# Nanobody changes against a BrnT family toxin

The surface this nanobody covers on its target, a bacterial BrnT family toxin, spans several strands, nearby loops and a helix near the C-terminus. It mixes hydrophobic side chains with acidic and basic ones. All structures and binding effects here are computed, and only experiments could confirm them.

Target sequence: MIFDWDDLKAESNKSKHGVSFSEAATSFSDPNAIEFLDGKNSDKEDRWILVGLSSKLQLLLIVFVEREEKVIRIVSARKAVKDEINQYFSRIKK

Starting nanobody: DVQLVESGGGLVQPGGSLRLSCAASGDTISRYRMGWYRQAPGKQRELVATIGPFGGENYADSVKGRFTISRDNAKNTVYLQMNSLRPEDTAVYYCNAELVLSIFETAEYWGQGTLVTVSS

Co-folded model of the target and the binder:
């Protein structure tokens, strides 16, 4: 799995949300991550949401698209909010 | 709705291999988290392996290094390659499909199961 992003968008995201896209990429290794299609406007390309723990043990919400086979473009990343945290832990598979 | 049909179960000697298949119909599986579960007689169903829409794999500790989950979206099929089989792997194996519609809502579907017996 290979990650890419727009460098200007990554800088803007870090400034706005305090989350680097490098850290966001590590959340894709969370075996308990929740992934779902963003229900808003996907006529041109499907946008996805991942909710997963980063390597810093921070739960992140990440918006991404798949550009090519095994190439993930990160669009935005932020810390998960309380309701999202609660859903993540309630849905851990056992 | 998704319908799941497992195949590939059978009798195998300890140390042997089997490949299970799960053919899906009614919807494409590309958006689904696919999984294998198993249930031995008198025991609760337990997770064996999952594979997410983007290929993220998860395994039970008891099967790590021996079993491999894979998906072929073009064939609408999920596989479980089982190597170095042990008598404790004897169980009915079930295919599972989970579609996450939002952080709050999922749909889940199960197959009827395929029996794997590991015995000398």

Residues are numbered sequentially along each chain, not by an antibody scheme. Every change is in the binder. Each design is built on and compared with the template, the best design up to that point.

1. Would R33G, in CDR1, be expected to hurt the binder's grip? Yes, predicted binding weakens greatly. Arg33 only grazes the target's Pro31 and Ala33, yet with glycine the complex cannot be modelled reliably. Such light contacts do not explain the loss. The starting nanobody remains the template.

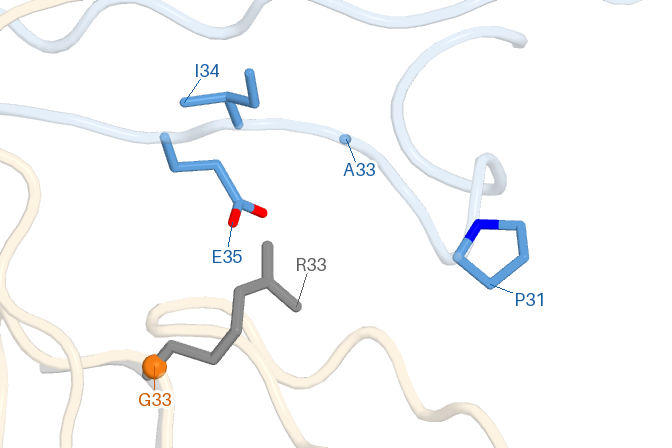
R33G is shown with the old side chain in gray, the new residue in orange and the target's Pro31, Ala33, Ile34 and Glu35 in blue. Throughout, dashed lines are the polar contacts of just the one model drawn; the text follows the consensus of the predictions, so the two can differ.

2. Which direction does predicted binding move with F54Y in CDR2 and V100L in CDR3? Far downward. Phe54 rests against the target's Trp48, Phe64, Glu66 and Ile72; tyrosine keeps the last three and hydrogen-bonds to Trp48. Leu100, like valine, meets the target's Ile34, Phe36 and Arg91. Elsewhere, the binder's Arg31 leaves the target's Leu37, and its Pro53 leaves the target's Trp48. The added bulk may displace these neighbors, but neither change can be blamed alone.

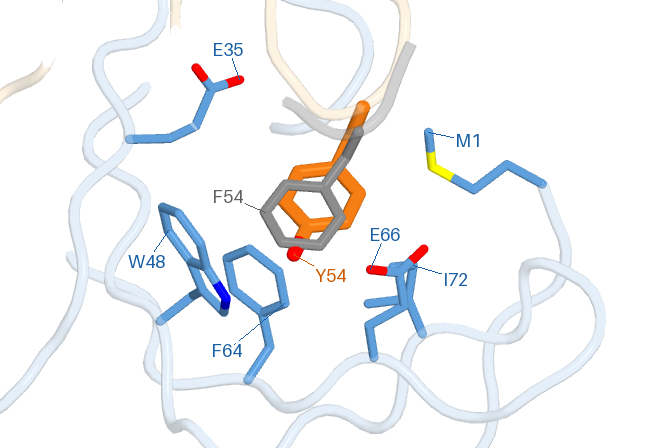
F54Y is shown with the target's Trp48, Phe64, Glu66 and Ile72.

3. Does T106S, in CDR3, tend to improve or spoil modelled binding? It tends to improve it. Thr106 only brushes the target's Arg91, whereas serine hydrogen-bonds to it, perhaps because losing the methyl group frees the hydroxyl to turn. The binder's framework Leu47 also gains contact with the target's Lys93 and a backbone hydrogen bond with its Lys94, although the binder's Arg33 now lies near the like-charged Lys93. This design becomes the template.

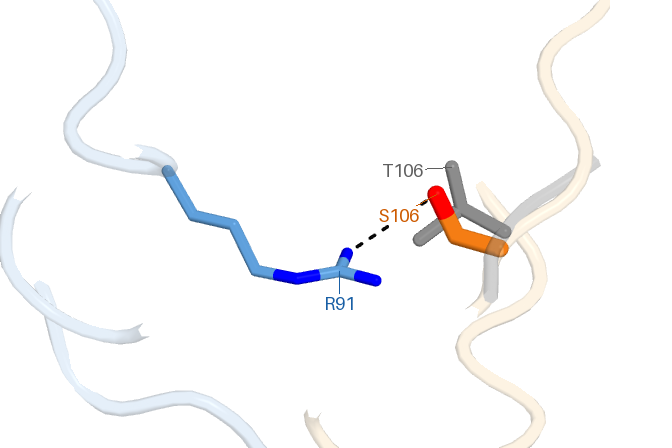
T106S is shown with the target's Arg91.

4. Would F104M, in CDR3, loosen the predicted grip? Yes, it would. Phe104 lies against Asp83 and Gln87 on the target's helix. Methionine keeps only Gln87, and the binder's Ile103 loses the target's Val51. A flexible chain may cover this surface less well than a flat ring.

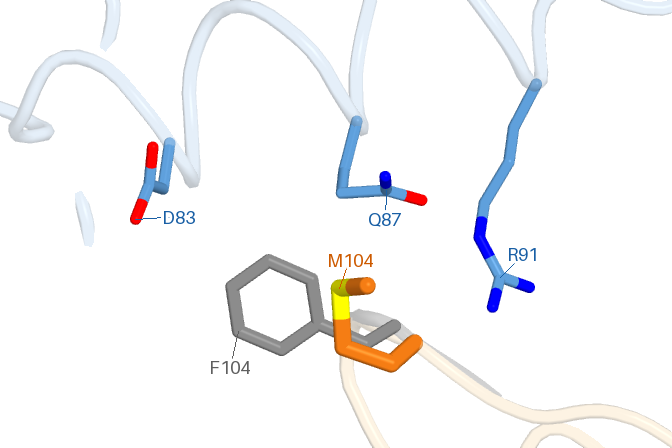
F104M is shown with the target's Asp83, Gln87 and Arg91.

5. Which way does computed binding go with N58H in CDR2 and S102G in CDR3? Steeply down. Histidine touches the target's Pro31, as asparagine does. Ser102 lightly meets the target's Phe36 and Arg91, and glycine retains only Phe36. The binder's Leu47 also loses the target's Lys93 and Lys94. This design cannot separate the effects of the two changes.

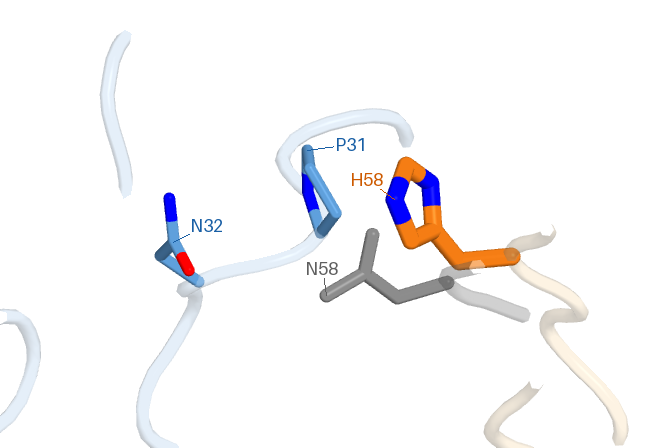
N58H is shown with the target's Pro31 and Asn32.

6. Is F104L predicted to help or harm binding? To harm it. Leucine keeps the ring's contact with the target's Gln87 and adds a backbone hydrogen bond to its Arg91, but misses its Asp83. The binder's Glu98 loses a salt bridge to that arginine, and Ile103 loses the target's Val51. Hydrophobicity alone seems insufficient at position 104.

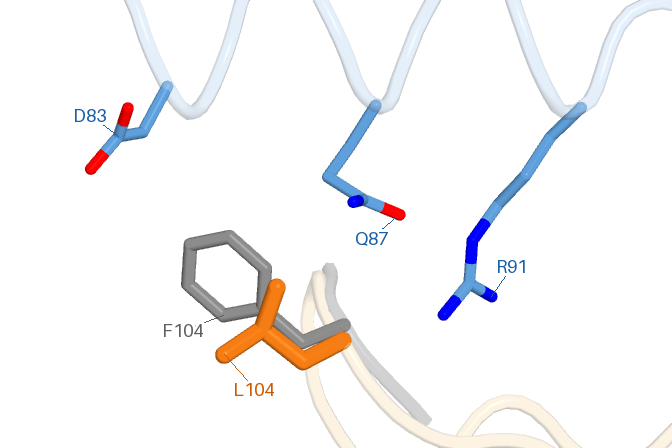
F104L is shown with the target's Asp83, Gln87 and Arg91.

7. Would F104G be expected to hurt binding? Yes, it would weaken it. The ring's contacts with the target's Asp83 and Gln87 give way to a backbone hydrogen bond with Gln87. The binder's Ile103 picks up Asp83, apparently too little compensation, while its Leu47 lets go of the target's Lys93 and Lys94.

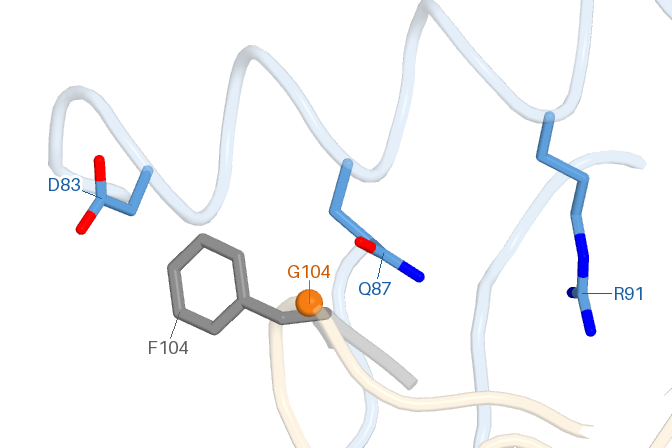
F104G is shown with the target's Asp83, Gln87 and Arg91.

8. Where does E98R, in CDR3, send predicted binding? Sharply downward. Glu98 forms salt bridges with the target's Arg91 and Lys93, and with arginine there the model finds no dependable binding arrangement. The reversed charge probably turns attraction to this basic patch into repulsion.

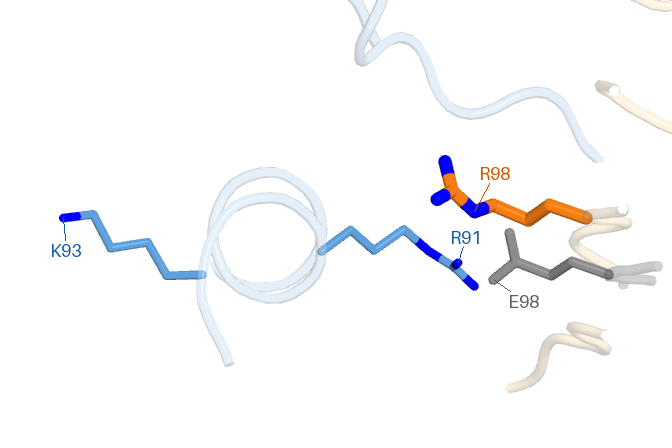
E98R is shown with the target's Arg91 and Lys93.

9. Does F104R improve or spoil computed binding? It spoils it. Arginine keeps the contact with the target's Gln87 and forms a salt bridge where phenylalanine simply lies against its Asp83. The binder's backbone at 102 and 104 also hydrogen-bonds to the target's Arg91. These gains do not explain the decline, though a long, flexible chain may be a poor substitute for a ring.

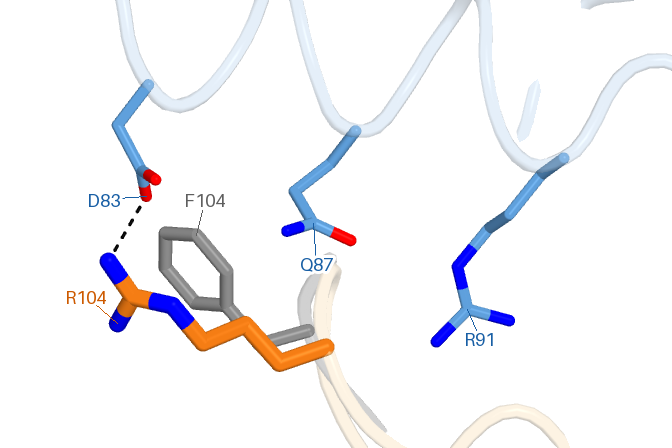
F104R is shown with the target's Asp83, Gln87 and Arg91.

10. Would N58Y weaken the modelled grip? Yes, it would. Tyrosine meets the target's Pro31 just as asparagine does, so the larger side chain finds no new partner. Meanwhile, the binder's Leu47 loses the target's Lys93 and Lys94. The same loss appears in the design containing His58, suggesting that a ring here disturbs the nearby framework contact.

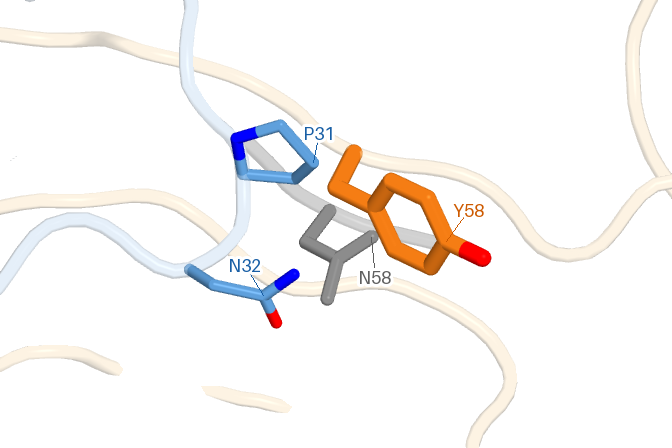
N58Y is shown with the target's Pro31 and Asn32.

11. Which direction does predicted binding move with F54H? Upward. Histidine preserves phenylalanine's contacts with the target's Trp48, Phe64 and Glu66, reaches its Ile72, and hydrogen-bonds to its Glu35 and Glu66. A compact ring with polar nitrogens seems to suit a hydrophobic site bordered by acids. The template now carries T106S and F54H.

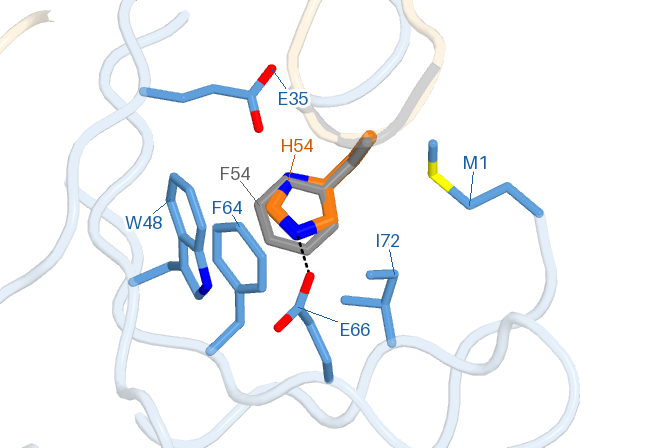
F54H is shown with the target's Glu35, Trp48, Phe64, Glu66 and Ile72.

12. Does I103L, in CDR3, tend to improve or spoil modelled binding? It seems to do neither. Both side chains nestle against the target's Phe36, Val51, Glu84 and Gln87. Leucine adds the target's Ile34, and the backbone hydrogen bond moves from its Arg91 to Gln87, while the binder's Phe104 loses the target's Asp83. Either hydrophobic shape appears to fit, and the template keeps isoleucine.

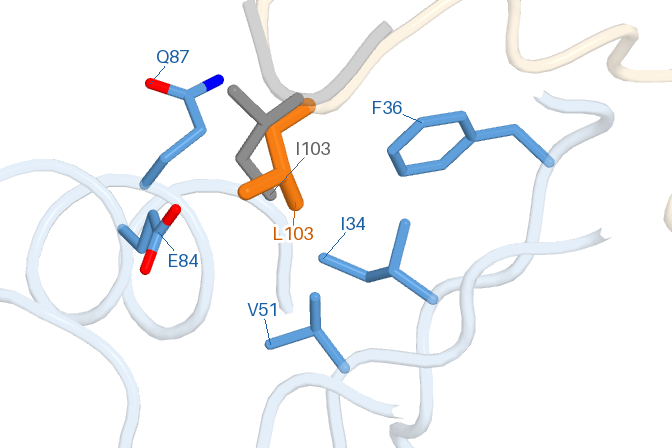
I103L is shown with the target's Ile34, Phe36, Val51, Glu84 and Gln87.

13. Would S102A be expected to hurt the grip? Yes, severely. Like glycine earlier, alanine still brushes the target's Phe36 but loses serine's light contact with its Arg91. The binder's His54 also leaves the target's Ile72, while Ile103 gains a backbone hydrogen bond to the target's Gln87. These shifts hardly explain so large a drop; the serine hydroxyl may help shape CDR3.

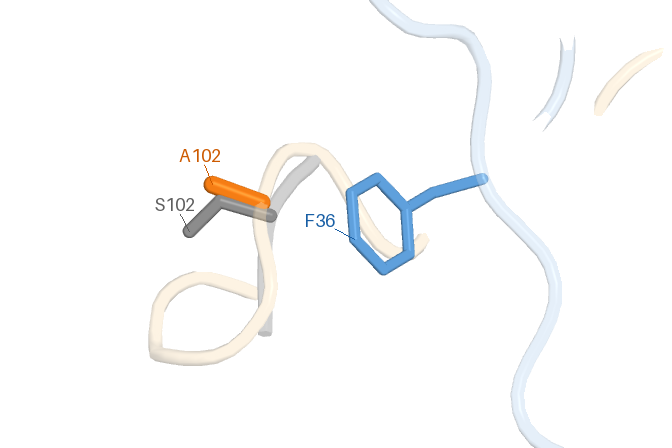
S102A is shown with the target's Phe36.

14. Which way does computed binding go with R31G, in CDR1? Far downward. Arg31 lies against the target's Leu37 and Trp48, whereas glycine only skims Trp48. The binder's Leu47 also loses contact with the target's Lys93. Arginine's long side chain probably serves as a cover for these hydrophobic residues.

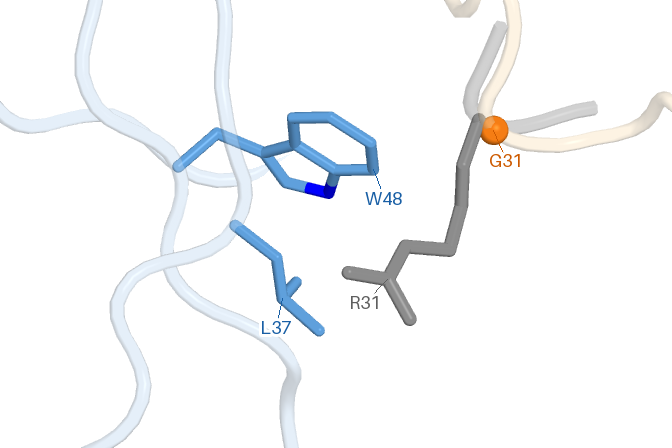
R31G is shown with the target's Leu37 and Trp48.

15. Are G56I in CDR2 and E105I in CDR3 together predicted to help or harm binding? To help it. Gly56 has no lasting partner, but isoleucine settles against the target's Phe28 and Pro31, and the binder's Asn58 gains a hydrogen bond to the target's Asn32. Position 105 only grazes the target's Arg91 before and after. The new hydrophobic contact is a plausible cause, but neither change is tested alone. Both join the template.

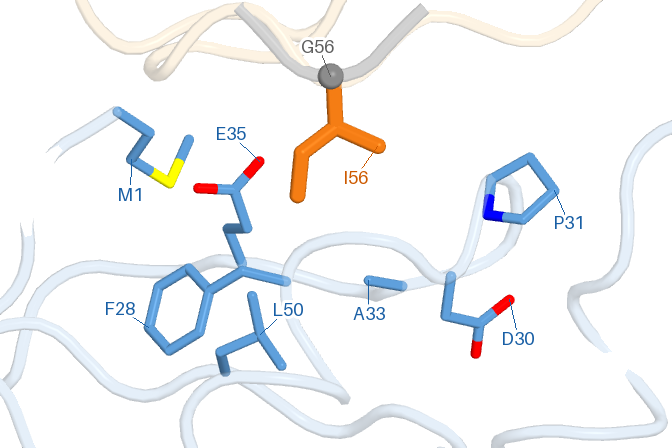
G56I is shown with the target's Phe28, Asp30, Pro31 and Ala33.

16. Would F104H hurt predicted binding? No, it should hold steady. Histidine keeps the contact with the target's Gln87, hydrogen-bonds to its Asp83 in place of phenylalanine's simple contact, and adds a backbone hydrogen bond to its Arg91. The binder's Asn58 loses its bond to the target's Asn32. Since methionine, leucine, glycine and arginine all fall short on an earlier template, a flat ring seems to be what matters. Phe104 stays.

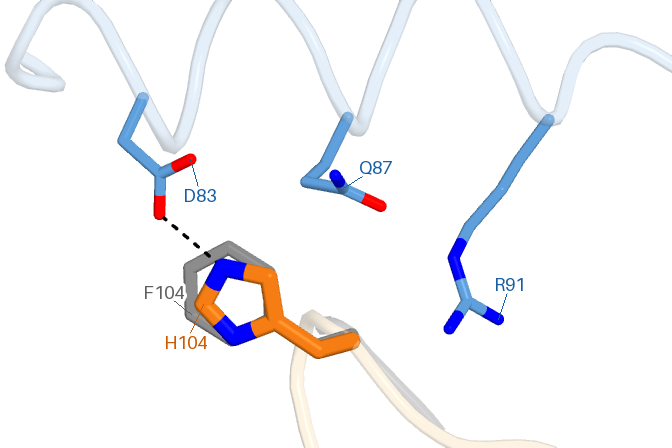
F104H is shown with the target's Asp83, Gln87 and Arg91.

17. Which direction does modelled binding move with I103N? Downward. Isoleucine sits against the target's Phe36, Val51, Glu84 and Gln87, while asparagine finds no consistent partner. The binder's Phe104, Ser106 and Glu108 lose their links to the target's Asp83, Arg91 and Lys93, respectively. New contacts with the target's Leu37 and Asp46 do not make up for this. Given that leucine is tolerated, the site probably needs a hydrophobic anchor.

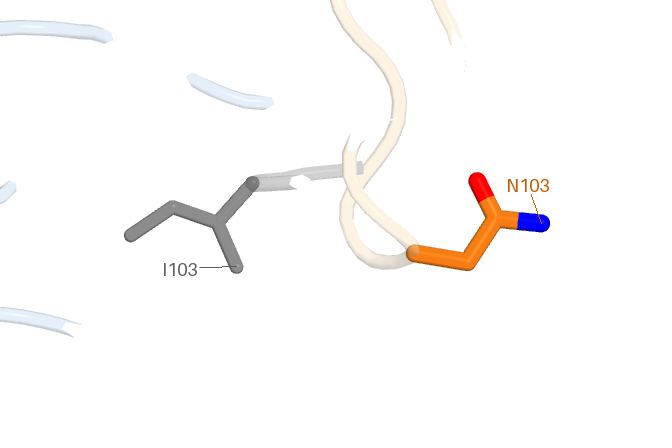
I103N is shown with the old binder laid onto the new pose and no target residue close enough to draw.

18. Do H54N and E98W together improve or spoil computed binding? They spoil it badly. Asn54 keeps histidine's hydrogen bond to the target's Glu35 and its contact with Phe64, but loses Trp48 and Glu66. Trp98 leans on the target's Ile34 and Arg91, giving up glutamate's salt bridges to Arg91 and Lys93. The binder shifts, gaining some contacts but pulling its Arg31 off the target's Leu37 and Trp48. Losing the ring, the charge or both could be responsible.

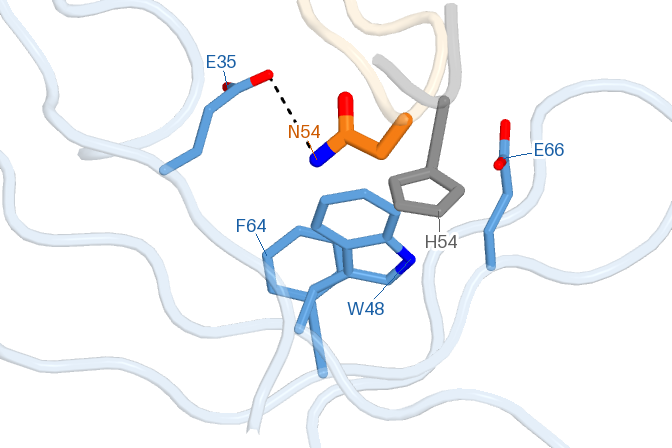
H54N is shown with the target's Glu35, Trp48, Phe64 and Glu66, with the old binder laid onto the new pose.

19. Would R31S be expected to weaken the grip? Yes, greatly. Serine keeps arginine's contact with the target's Trp48 but, like glycine, misses its Leu37. The binder's Arg33 also leaves the target's Lys93, though Ile103 gains a backbone hydrogen bond to the target's Gln87. Both short replacements suggest that position 31 needs reach.

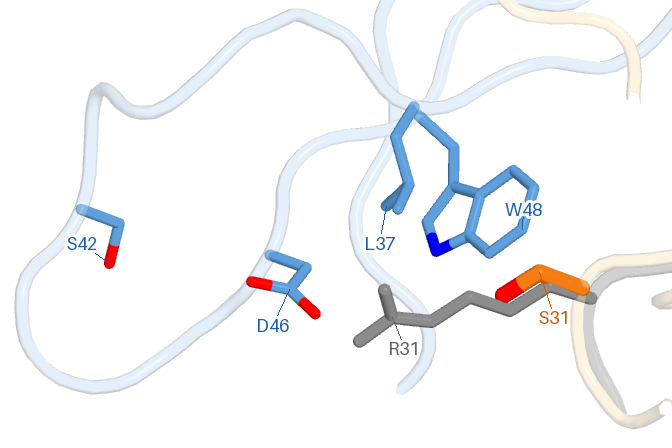
R31S is shown with the target's Leu37, Ser42, Asp46 and Trp48.

The best design overall is design 15, which carries F54H, G56I, E105I and T106S. It is predicted to bind far better than the starting nanobody, and its interface is modelled with confidence.

Final sequence: DVQLVESGGGLVQPGGSLRLSCAASGDTISRYRMGWYRQAPGKQRELVATIGPHGIENYADSVKGRFTISRDNAKNTVYLQMNSLRPEDTAVYYCNAELVLSIFISAEYWGQGTLVTVSS

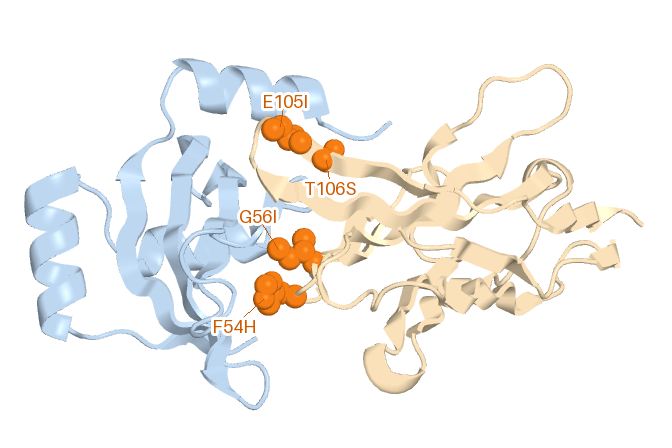
The whole final complex is shown with the target in pale blue, the binder in pale orange and the side chains that differ from the start as orange spheres.

What does this target want from a binder? Along its strands, the predictions favor a long side chain such as arginine at binder position 31, covering the target's Leu37 and Trp48. They also favor histidine at 54, which combines ring contact with the target's Trp48 and Phe64 and a hydrogen bond to its Glu35. Isoleucine at 56 covers the target's Phe28 and Pro31, though its predicted benefit is seen only alongside Ile105.

Toward the target's C-terminal helix, the predictions favor isoleucine or leucine at binder position 103, against the target's Phe36 and Val51, and phenylalanine or histidine at 104, against its Asp83 and Gln87. The target's basic Arg91 and Lys93 are best met by an acid at binder position 98 and a small hydroxyl at 106, with the binder's Glu108 and Leu47 also engaging Lys93.

The predictions argue against a positive charge at binder position 98, short residues at 31, a bulky ring at 58, asparagine at 103 and non-aromatic residues at 104. They also favor keeping the binder's Arg33 and Ser102, which matter more than their modest contacts suggest.